# A nanobody against a thioredoxin family protein

The target, a thioredoxin family protein from Uliginosibacterium sp., or possibly one domain of it: MSNLFVACLCAEWCGTCREYRPEFVRLGERFPQVAFVWVDIEDSPEVVDDLDVENFPSIVIQRGNDVLFYGPMLPQIGLLERLIQTYLALTDEEARAYVQGNSERLAWQGFADIRGRLPS

The starting nanobody (VHH): QVQLQESGGGLVQAGGSLRLSCAASAAISSFAYSGWYRQAPGKERAAAAAANKNGRTNAADSVKGRFTISRDNAKNTVYLQMNSLKPEDTAVYYCAAGPSSSSKEDYWGQGTQVTVSS

Modelled complex:
Amino acid sequence: MSNLFVACLCAEWCGTCREYRPEFVRLGERFPQVAFVWVDIEDSPEVVDDLDVENFPSIVIQRGNDVLFYGPMLPQIGLLERLIQTYLALTDEEARAYVQGNSERLAWQGFADIRGRLPS
Amino acid sequence: QVQLQESGGGLVQAGGSLRLSCAASAAISSFAYSGWYRQAPGKERAAAAAANKNGRTNAADSVKGRFTISRDNAKNTVYLQMNSLKPEDTAVYYCAAGPSSSSKEDYWGQGTQVTVSS
């Protein structure tokens, strides 16, 4: 089991979200080593309360508690798939260096840590 | 369009402190993030510290506990407090900020030299 975690931040009232969710679920079935979580921002406001989720879908990708990606993504599942494949190829050390090398990614840490906010 | 201007760099002995300033021509409260990068001689530019829109801050592992980023919204200024400086902290330090819109490029300052003598 990899340490990779993928959350989709969406809302039930959004038509794009309703269309995207089945593709997200099917993608998760193809990567059983990766945790996939759908987060409805209206059902779980405490999880996303201090985030600036302006567009749907918005994606969070984490390795352990390190946030590798946070932001809106076009609702084309192949884009998410390519990112997952790229991040699965990283070692823990490489993922940490990737986060540390860029101020925007550094700014996401703790702030966009969805994994740490979900109930276990 | 947004101008960032660094100041406060200079020569300091190891163990000393400096505070860098980054004056912005627009309201810093509207930036998605603000941060400091540094580039040592012969090395690639790397992040040192960052603050998100909500005021949460982080520092790179190499400077954690020694460098602190802060903001003064009234003065439109971002600061980097650098304590316990080491010779390996010698670099050109750049202020950077990200706009709220994901379609716009980040803003960058021109850089300020920090030199730490042993």

Both chains are numbered sequentially, without an antibody numbering scheme. The site centers on the target's C-terminal helices and loops, from Arg96 to Phe111, bordered by the strand from Phe69 to Pro72 and a loop carrying Asp50 and Asp52. All structures and outcomes here come from a structural model, so they are plausible predictions that no experiment has checked.

Each round makes substitutions in the parent, the best nanobody so far, which is replaced only when a variant comes out ahead. The first parent is the starting sequence, which the model cannot place reliably on the target.

## CDR2 and CDR3 along the helical face

Round 1 changes asparagine 58 to alanine in CDR2 and serine 102 to arginine in CDR3, and the variant comes out ahead in the prediction. The binder now has a defined position, with Ala58 against target Leu106 and Gln109 and Arg102 grazing target Glu104. A methyl group plausibly suits the leucine better than a polar amide, though either substitution could be responsible. Both carry forward.

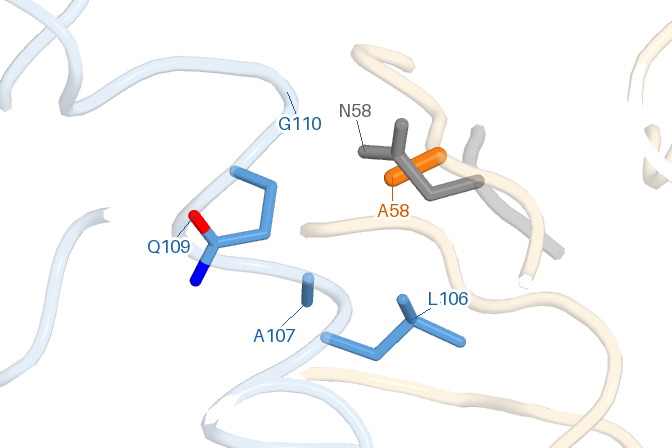
Asparagine 58 to alanine, with the old side chain in gray, the new one in orange, and target Leu106, Ala107, Gln109 and Gly110 in blue. Dashes in these pictures mark polar contacts in a single prediction; the text counts only contacts that most of the models share.

In round 2, arginine 56 to histidine with serine 101 to tyrosine leaves the prediction about level, so the parent stays. Arg56 forms a salt bridge with target Asp50 and lies against target Phe111. His56 gives up the bridge but touches both residues and target Gly110, which may compensate. Tyr101, like the serine, only skims target Glu104.

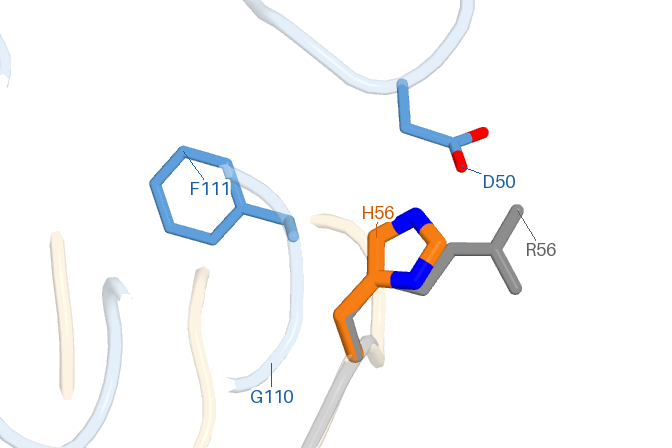
Arginine 56 to histidine, beside target Asp50, Gly110 and Phe111.

Round 3 takes threonine 57 to serine and glycine 98 to glutamine, and this pair comes out far ahead. Neither makes much contact: position 57 still brushes target Gly110, and Gln98 just reaches target Glu104. The larger change is at Tyr33 in CDR1, which leaves target Ser103 to pack against target Ala107 and Trp108, hydrogen bonding to the tryptophan. The benefit may therefore be indirect, through a better seat for this ring. The variant becomes the parent.

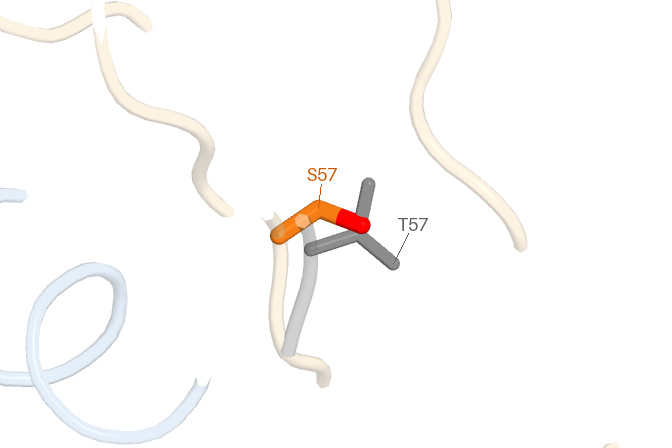
Threonine 57 to serine, with no target residue near enough to be drawn.

## CDR2 opposite target Leu106 and Ala107

With asparagine 52 to methionine and alanine 58 to serine, round 4 falls far behind in the prediction. The model no longer finds a dependable binding position. In the parent, Asn52 rests on target Phe111 and Ala58 on target Leu106 and Gln109. A longer chain may not fit the first spot, or a hydroxyl may not suit the second.

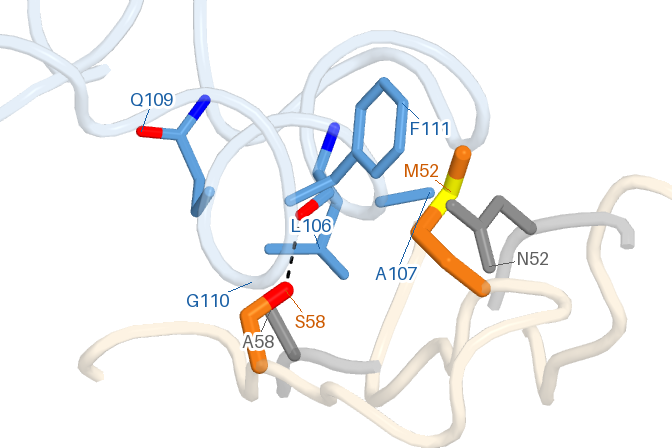
Alanine 58 to serine and asparagine 52 to methionine, with target Leu106, Gln109 and Phe111.

Round 5, alanine 50 to isoleucine and serine 57 to glutamine, also comes out far behind. The binder's placement is again uncertain. Ala50 nestles against target Ser103, Leu106 and Ala107, where a branched side chain could hold the two proteins apart. Ser57 has little contact to lose, but the glutamine may contribute.

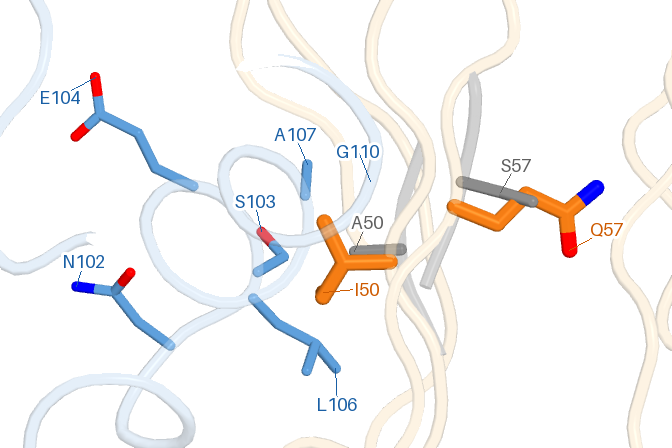
Alanine 50 to isoleucine and serine 57 to glutamine, overlaid on the parent's pose near target Ser103, Leu106, Ala107 and Gly110.

Serine 101 to lysine and arginine 102 to isoleucine make round 6 roughly a tie, and neither is kept. Lys101 gains a salt bridge and a backbone hydrogen bond with target Asp52, while Ile102 loses the arginine's faint contact, which in this parent is with target Asn55. The changes may cancel, or an exposed salt bridge may be worth little.

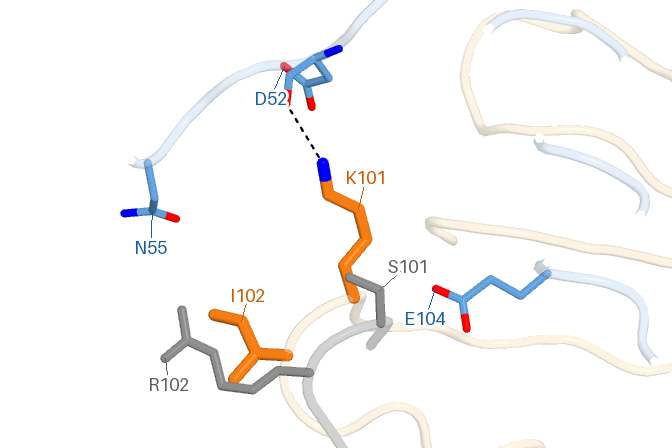
Serine 101 to lysine and arginine 102 to isoleucine, near target Asp52, Asn55 and Glu104.

Round 7 pairs alanine 50 to glutamine with alanine 59 to phenylalanine, and the prediction puts it far behind. No reliable pose remains. Ala59 is only at the fringe of target Leu106, whereas Ala50 sits snugly on the helix. Polar glutamine fares like nonpolar isoleucine at position 50, which hints that size is the trouble.

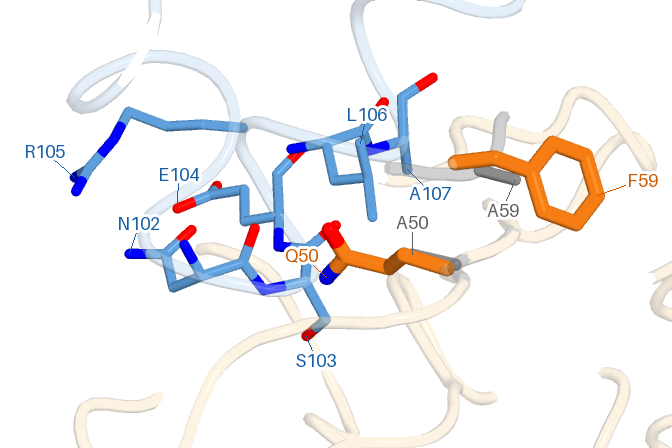
Alanine 50 to glutamine and alanine 59 to phenylalanine, overlaid on the parent's pose near target Ser103, Leu106 and Ala107.

## Around target Trp108 and Phe111

In round 8, tyrosine 33 to asparagine and alanine 59 to phenylalanine come out far behind. Tyr33 spans target Glu104, Ala107, Trp108 and Phe111, while Asn33 reaches only the alanine. The salt bridge from binder Lys104 to target Glu104 also disappears. Phe59 still merely grazes target Leu106, so losing the tyrosine's broad ring and hydrogen bond is the likelier cause.

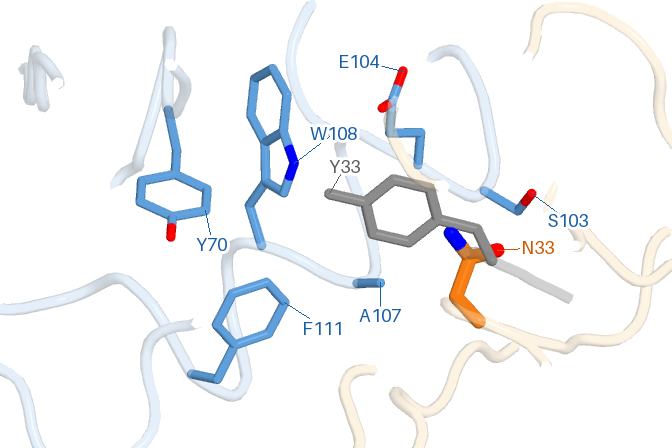
Tyrosine 33 to asparagine, facing target Glu104, Ala107, Trp108 and Phe111.

Round 9 introduces alanine 58 to threonine and serine 101 to tyrosine, and trails the parent by a wide margin. The model cannot settle on a pose. Because Tyr101 was tolerated in round 2, albeit in another background, suspicion falls on Thr58. Its branch and hydroxyl may fit poorly where alanine meets target Leu106 and Gln109.

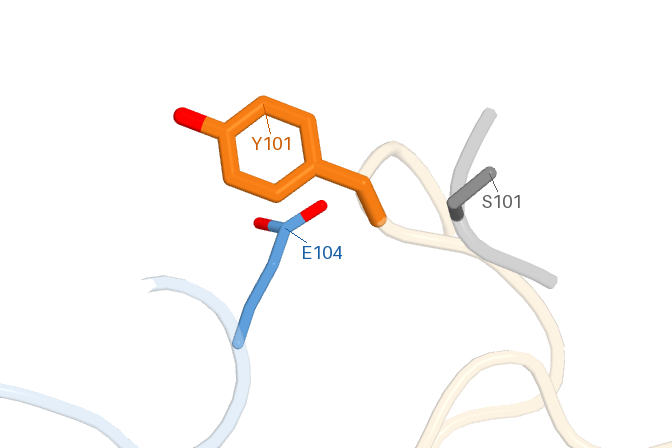
Serine 101 to tyrosine, overlaid on the parent's pose beside target Glu104.

Asparagine 52 to glycine and arginine 102 to aspartate leave round 10 far behind in the prediction. Gly52 only brushes target Ala107 and Phe111, and Asp102 remains marginal at target Asn55. Tyr33 slips toward target Ser103 and loses target Trp108 and Phe111, which a new hydrogen bond from binder Asn54 to target Asp50 does not offset. Asn52 may help hold the ring in place.

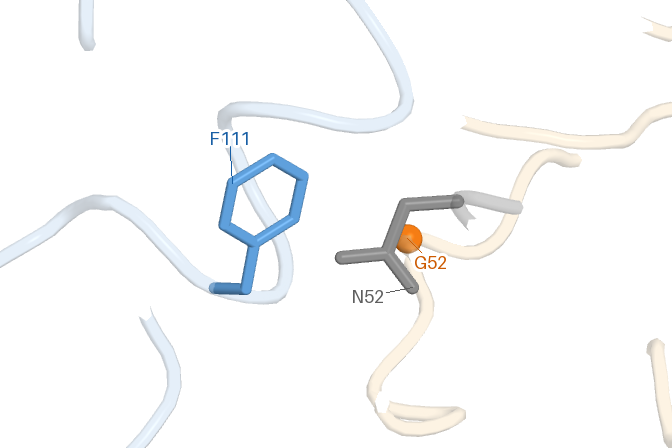
Asparagine 52 to glycine, next to target Phe111.

Round 11 combines alanine 50 to isoleucine with alanine 59 to valine and comes out far behind. As in round 5, Ile50 accompanies the loss of a trustworthy pose. Seeing this with a different partner substitution strengthens the inference that target Ser103, Leu106 and Ala107 leave little room there.

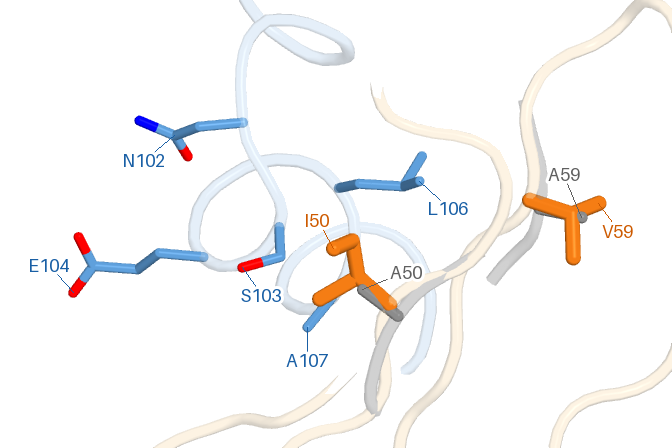
Alanine 50 to isoleucine and alanine 59 to valine, overlaid on the parent's pose near target Ser103, Leu106 and Ala107.

For round 12, asparagine 52 to valine and lysine 53 to arginine, the prediction is far behind the parent's. The binder has no well-defined position. Arginine could in principle preserve the salt bridge from Lys53 to target Asp52, so valine is the stronger suspect. As with methionine, a more hydrophobic residue opposite target Phe111 brings no evident benefit.

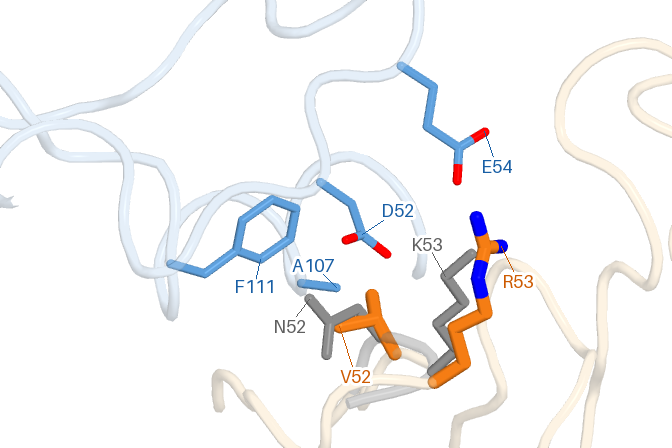
Asparagine 52 to valine and lysine 53 to arginine, overlaid on the parent's pose near target Asp52, Ala107 and Phe111.

Round 13 changes asparagine 54 to lysine and alanine 59 to isoleucine, and lands far behind. Asn54 has no lasting contact, whereas Lys54 hydrogen bonds to the backbone of target Asp49 and touches target Asp50. Ile59 stays at the edge of target Leu106, which binder Ala47 now contacts. However, Tyr33 again trades target Trp108 and Phe111 for target Ser103, and binder Arg56 approaches the like-charged target Arg117. These costs seem to outweigh the gains.

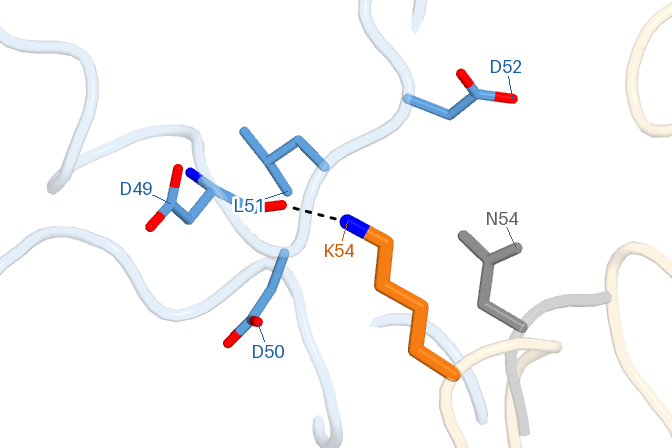
Asparagine 54 to lysine, beside target Asp49, Asp50, Leu51 and Asp52.

## The CDR loops around target Ser103 and Glu104

Lysine 53 to asparagine and glutamine 98 to tyrosine put round 14 far behind in the prediction. Neutral Asn53 loses the salt bridge to target Asp52, and binder Lys104 loses its bridge to target Glu104. Tyr98 adds a hydrogen bond to target Ser103, apparently too little in exchange, though the two substitutions cannot be judged separately.

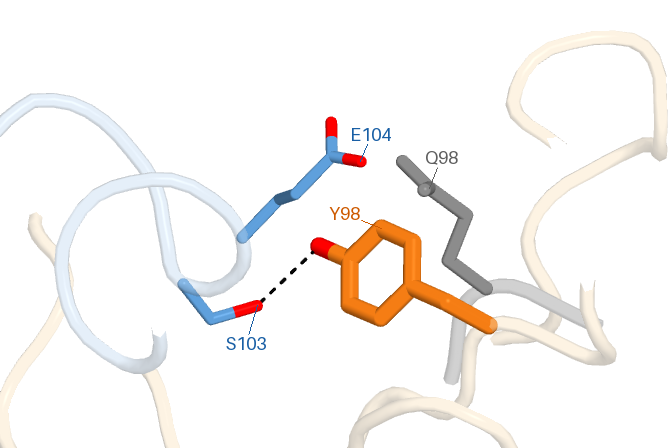
Glutamine 98 to tyrosine, near target Ser103 and Glu104.

In round 15, glycine 35 to histidine and alanine 50 to phenylalanine come out far behind, with no convincing pose. Gly35, in CDR1, just touches target Ser103, and Ala50 lies against the same helix. Two rings in place of such small residues probably crowd the interface.

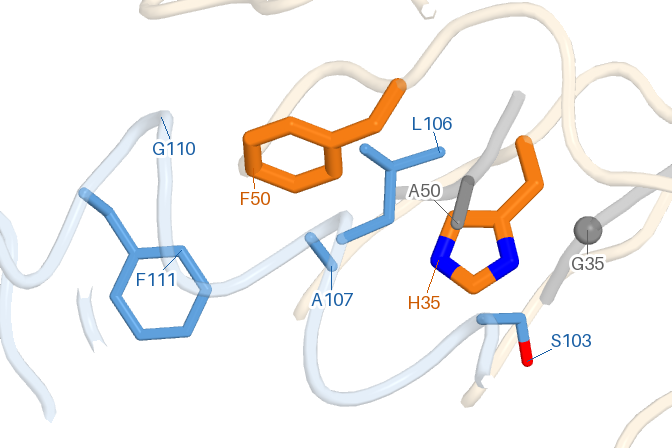
Alanine 50 to phenylalanine and glycine 35 to histidine, with target Ser103, Leu106, Ala107 and Phe111.

Round 16 makes proline 99 to leucine and serine 101 to proline, and the prediction moves ahead. Position 99 still makes no lasting contact, and position 101 still skims target Glu104. Yet Gln98 now packs against that glutamate and hydrogen bonds to it, and Arg102 reaches target Phe69, even as the bridge from binder Lys104 to target Glu104 is lost. Moving the proline plausibly reshapes CDR3 to present these neighbors better. Both substitutions pass to the new parent.

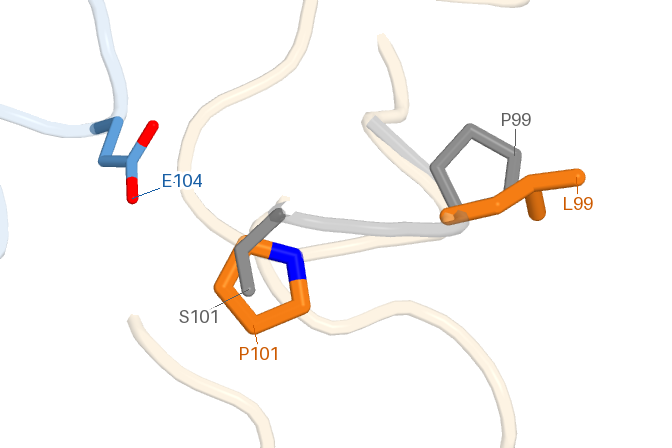
Serine 101 to proline and proline 99 to leucine, with target Glu104.

With serine 34 to glycine and alanine 58 to valine, round 17 drops far behind. The binder shifts, and Val58 meets target Phe111 instead of target Leu106 and Gln109. Gly34 loses the serine's light touch on target Ser103, Tyr33 leaves target Trp108, and Arg56 leaves target Phe111. Valine may be too bulky for the alanine's place, though a more flexible CDR1 could also contribute.

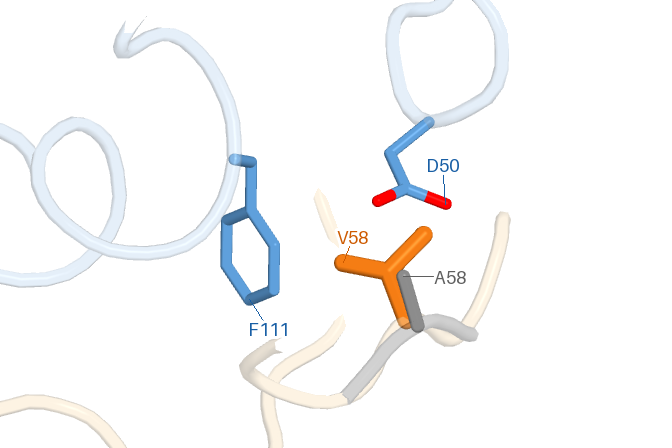
Alanine 58 to valine, with the parent laid onto the variant's pose near target Asp50 and Phe111.

Round 18, asparagine 52 to aspartate and arginine 102 to proline, comes out far behind in the prediction. Binder Asp52 still touches target Phe111 but brings a negative charge close to the target's own Asp52. Pro102 gives up the arginine's packing on target Phe69 and its hydrogen bonds to target Pro72 and Glu104. Tyr33 loses target Phe111, Gln98 loses its bond to target Glu104, and the salt bridge from Arg56 to target Asp50 gives way to a backbone hydrogen bond. Either substitution could be costly.

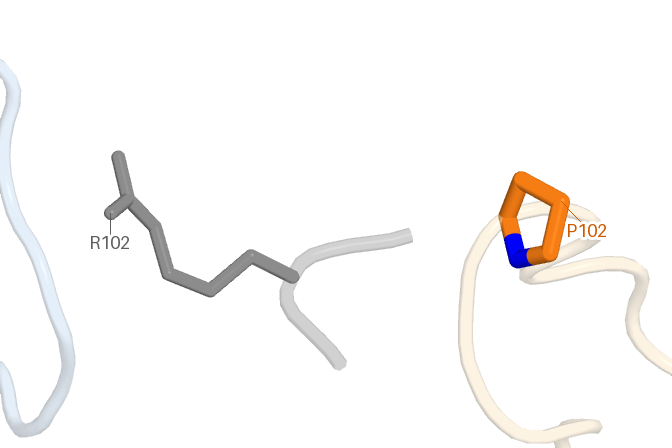
Arginine 102 to proline, with the parent laid onto the variant's pose and no target residue near enough to be drawn.

## The whole interface

The best design is the round 16 variant, carrying Ser57, Ala58, Gln98, Leu99, Pro101 and Arg102. It comes out far ahead of the start, with a confidently predicted interface.

Its sequence: QVQLQESGGGLVQAGGSLRLSCAASAAISSFAYSGWYRQAPGKERAAAAAANKNGRSAAADSVKGRFTISRDNAKNTVYLQMNSLKPEDTAVYYCAAQLSPRSKEDYWGQGTQVTVSS

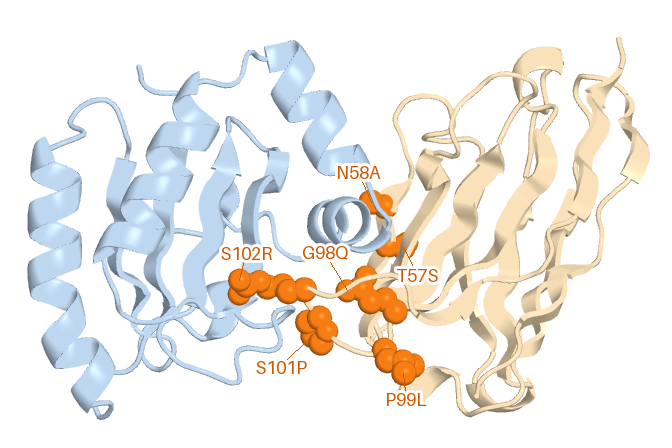
The final complex, with the target in pale blue, the binder in pale orange and side chains that differ from the start as orange spheres.

The predictions favor a binder with tyrosine at 33, lying across target Ala107, Trp108 and Phe111 and hydrogen bonding to the tryptophan. They favor alanine at 50 and 58, close against the helix around target Leu106, and a compact, neutral asparagine at 52 beside target Phe111. Positive residues at 53 and 56 complement the target's acidic loop, although histidine is tolerated at 56. In CDR3, the preferred arrangement has Leu99 and Pro101, with Gln98 bonding to target Glu104 and Arg102 reaching the target strand at Phe69 and Pro72.

Untested binder residues complete the modelled interface. Tyr37 and Glu105 hydrogen bond to target Ser103, Ala47 touches target Asn102, and Asp61 engages target Arg96 and Gln100, while Lys64 sits near the like charge of that arginine.

Since substitutions come in pairs, each preference is an inference. The predictions argue against enlarging positions 50 and 58, replacing Asn52, placing negative charge near the acidic loop, and gaining peripheral contacts at the price of pulling Tyr33 off target Trp108 and Phe111.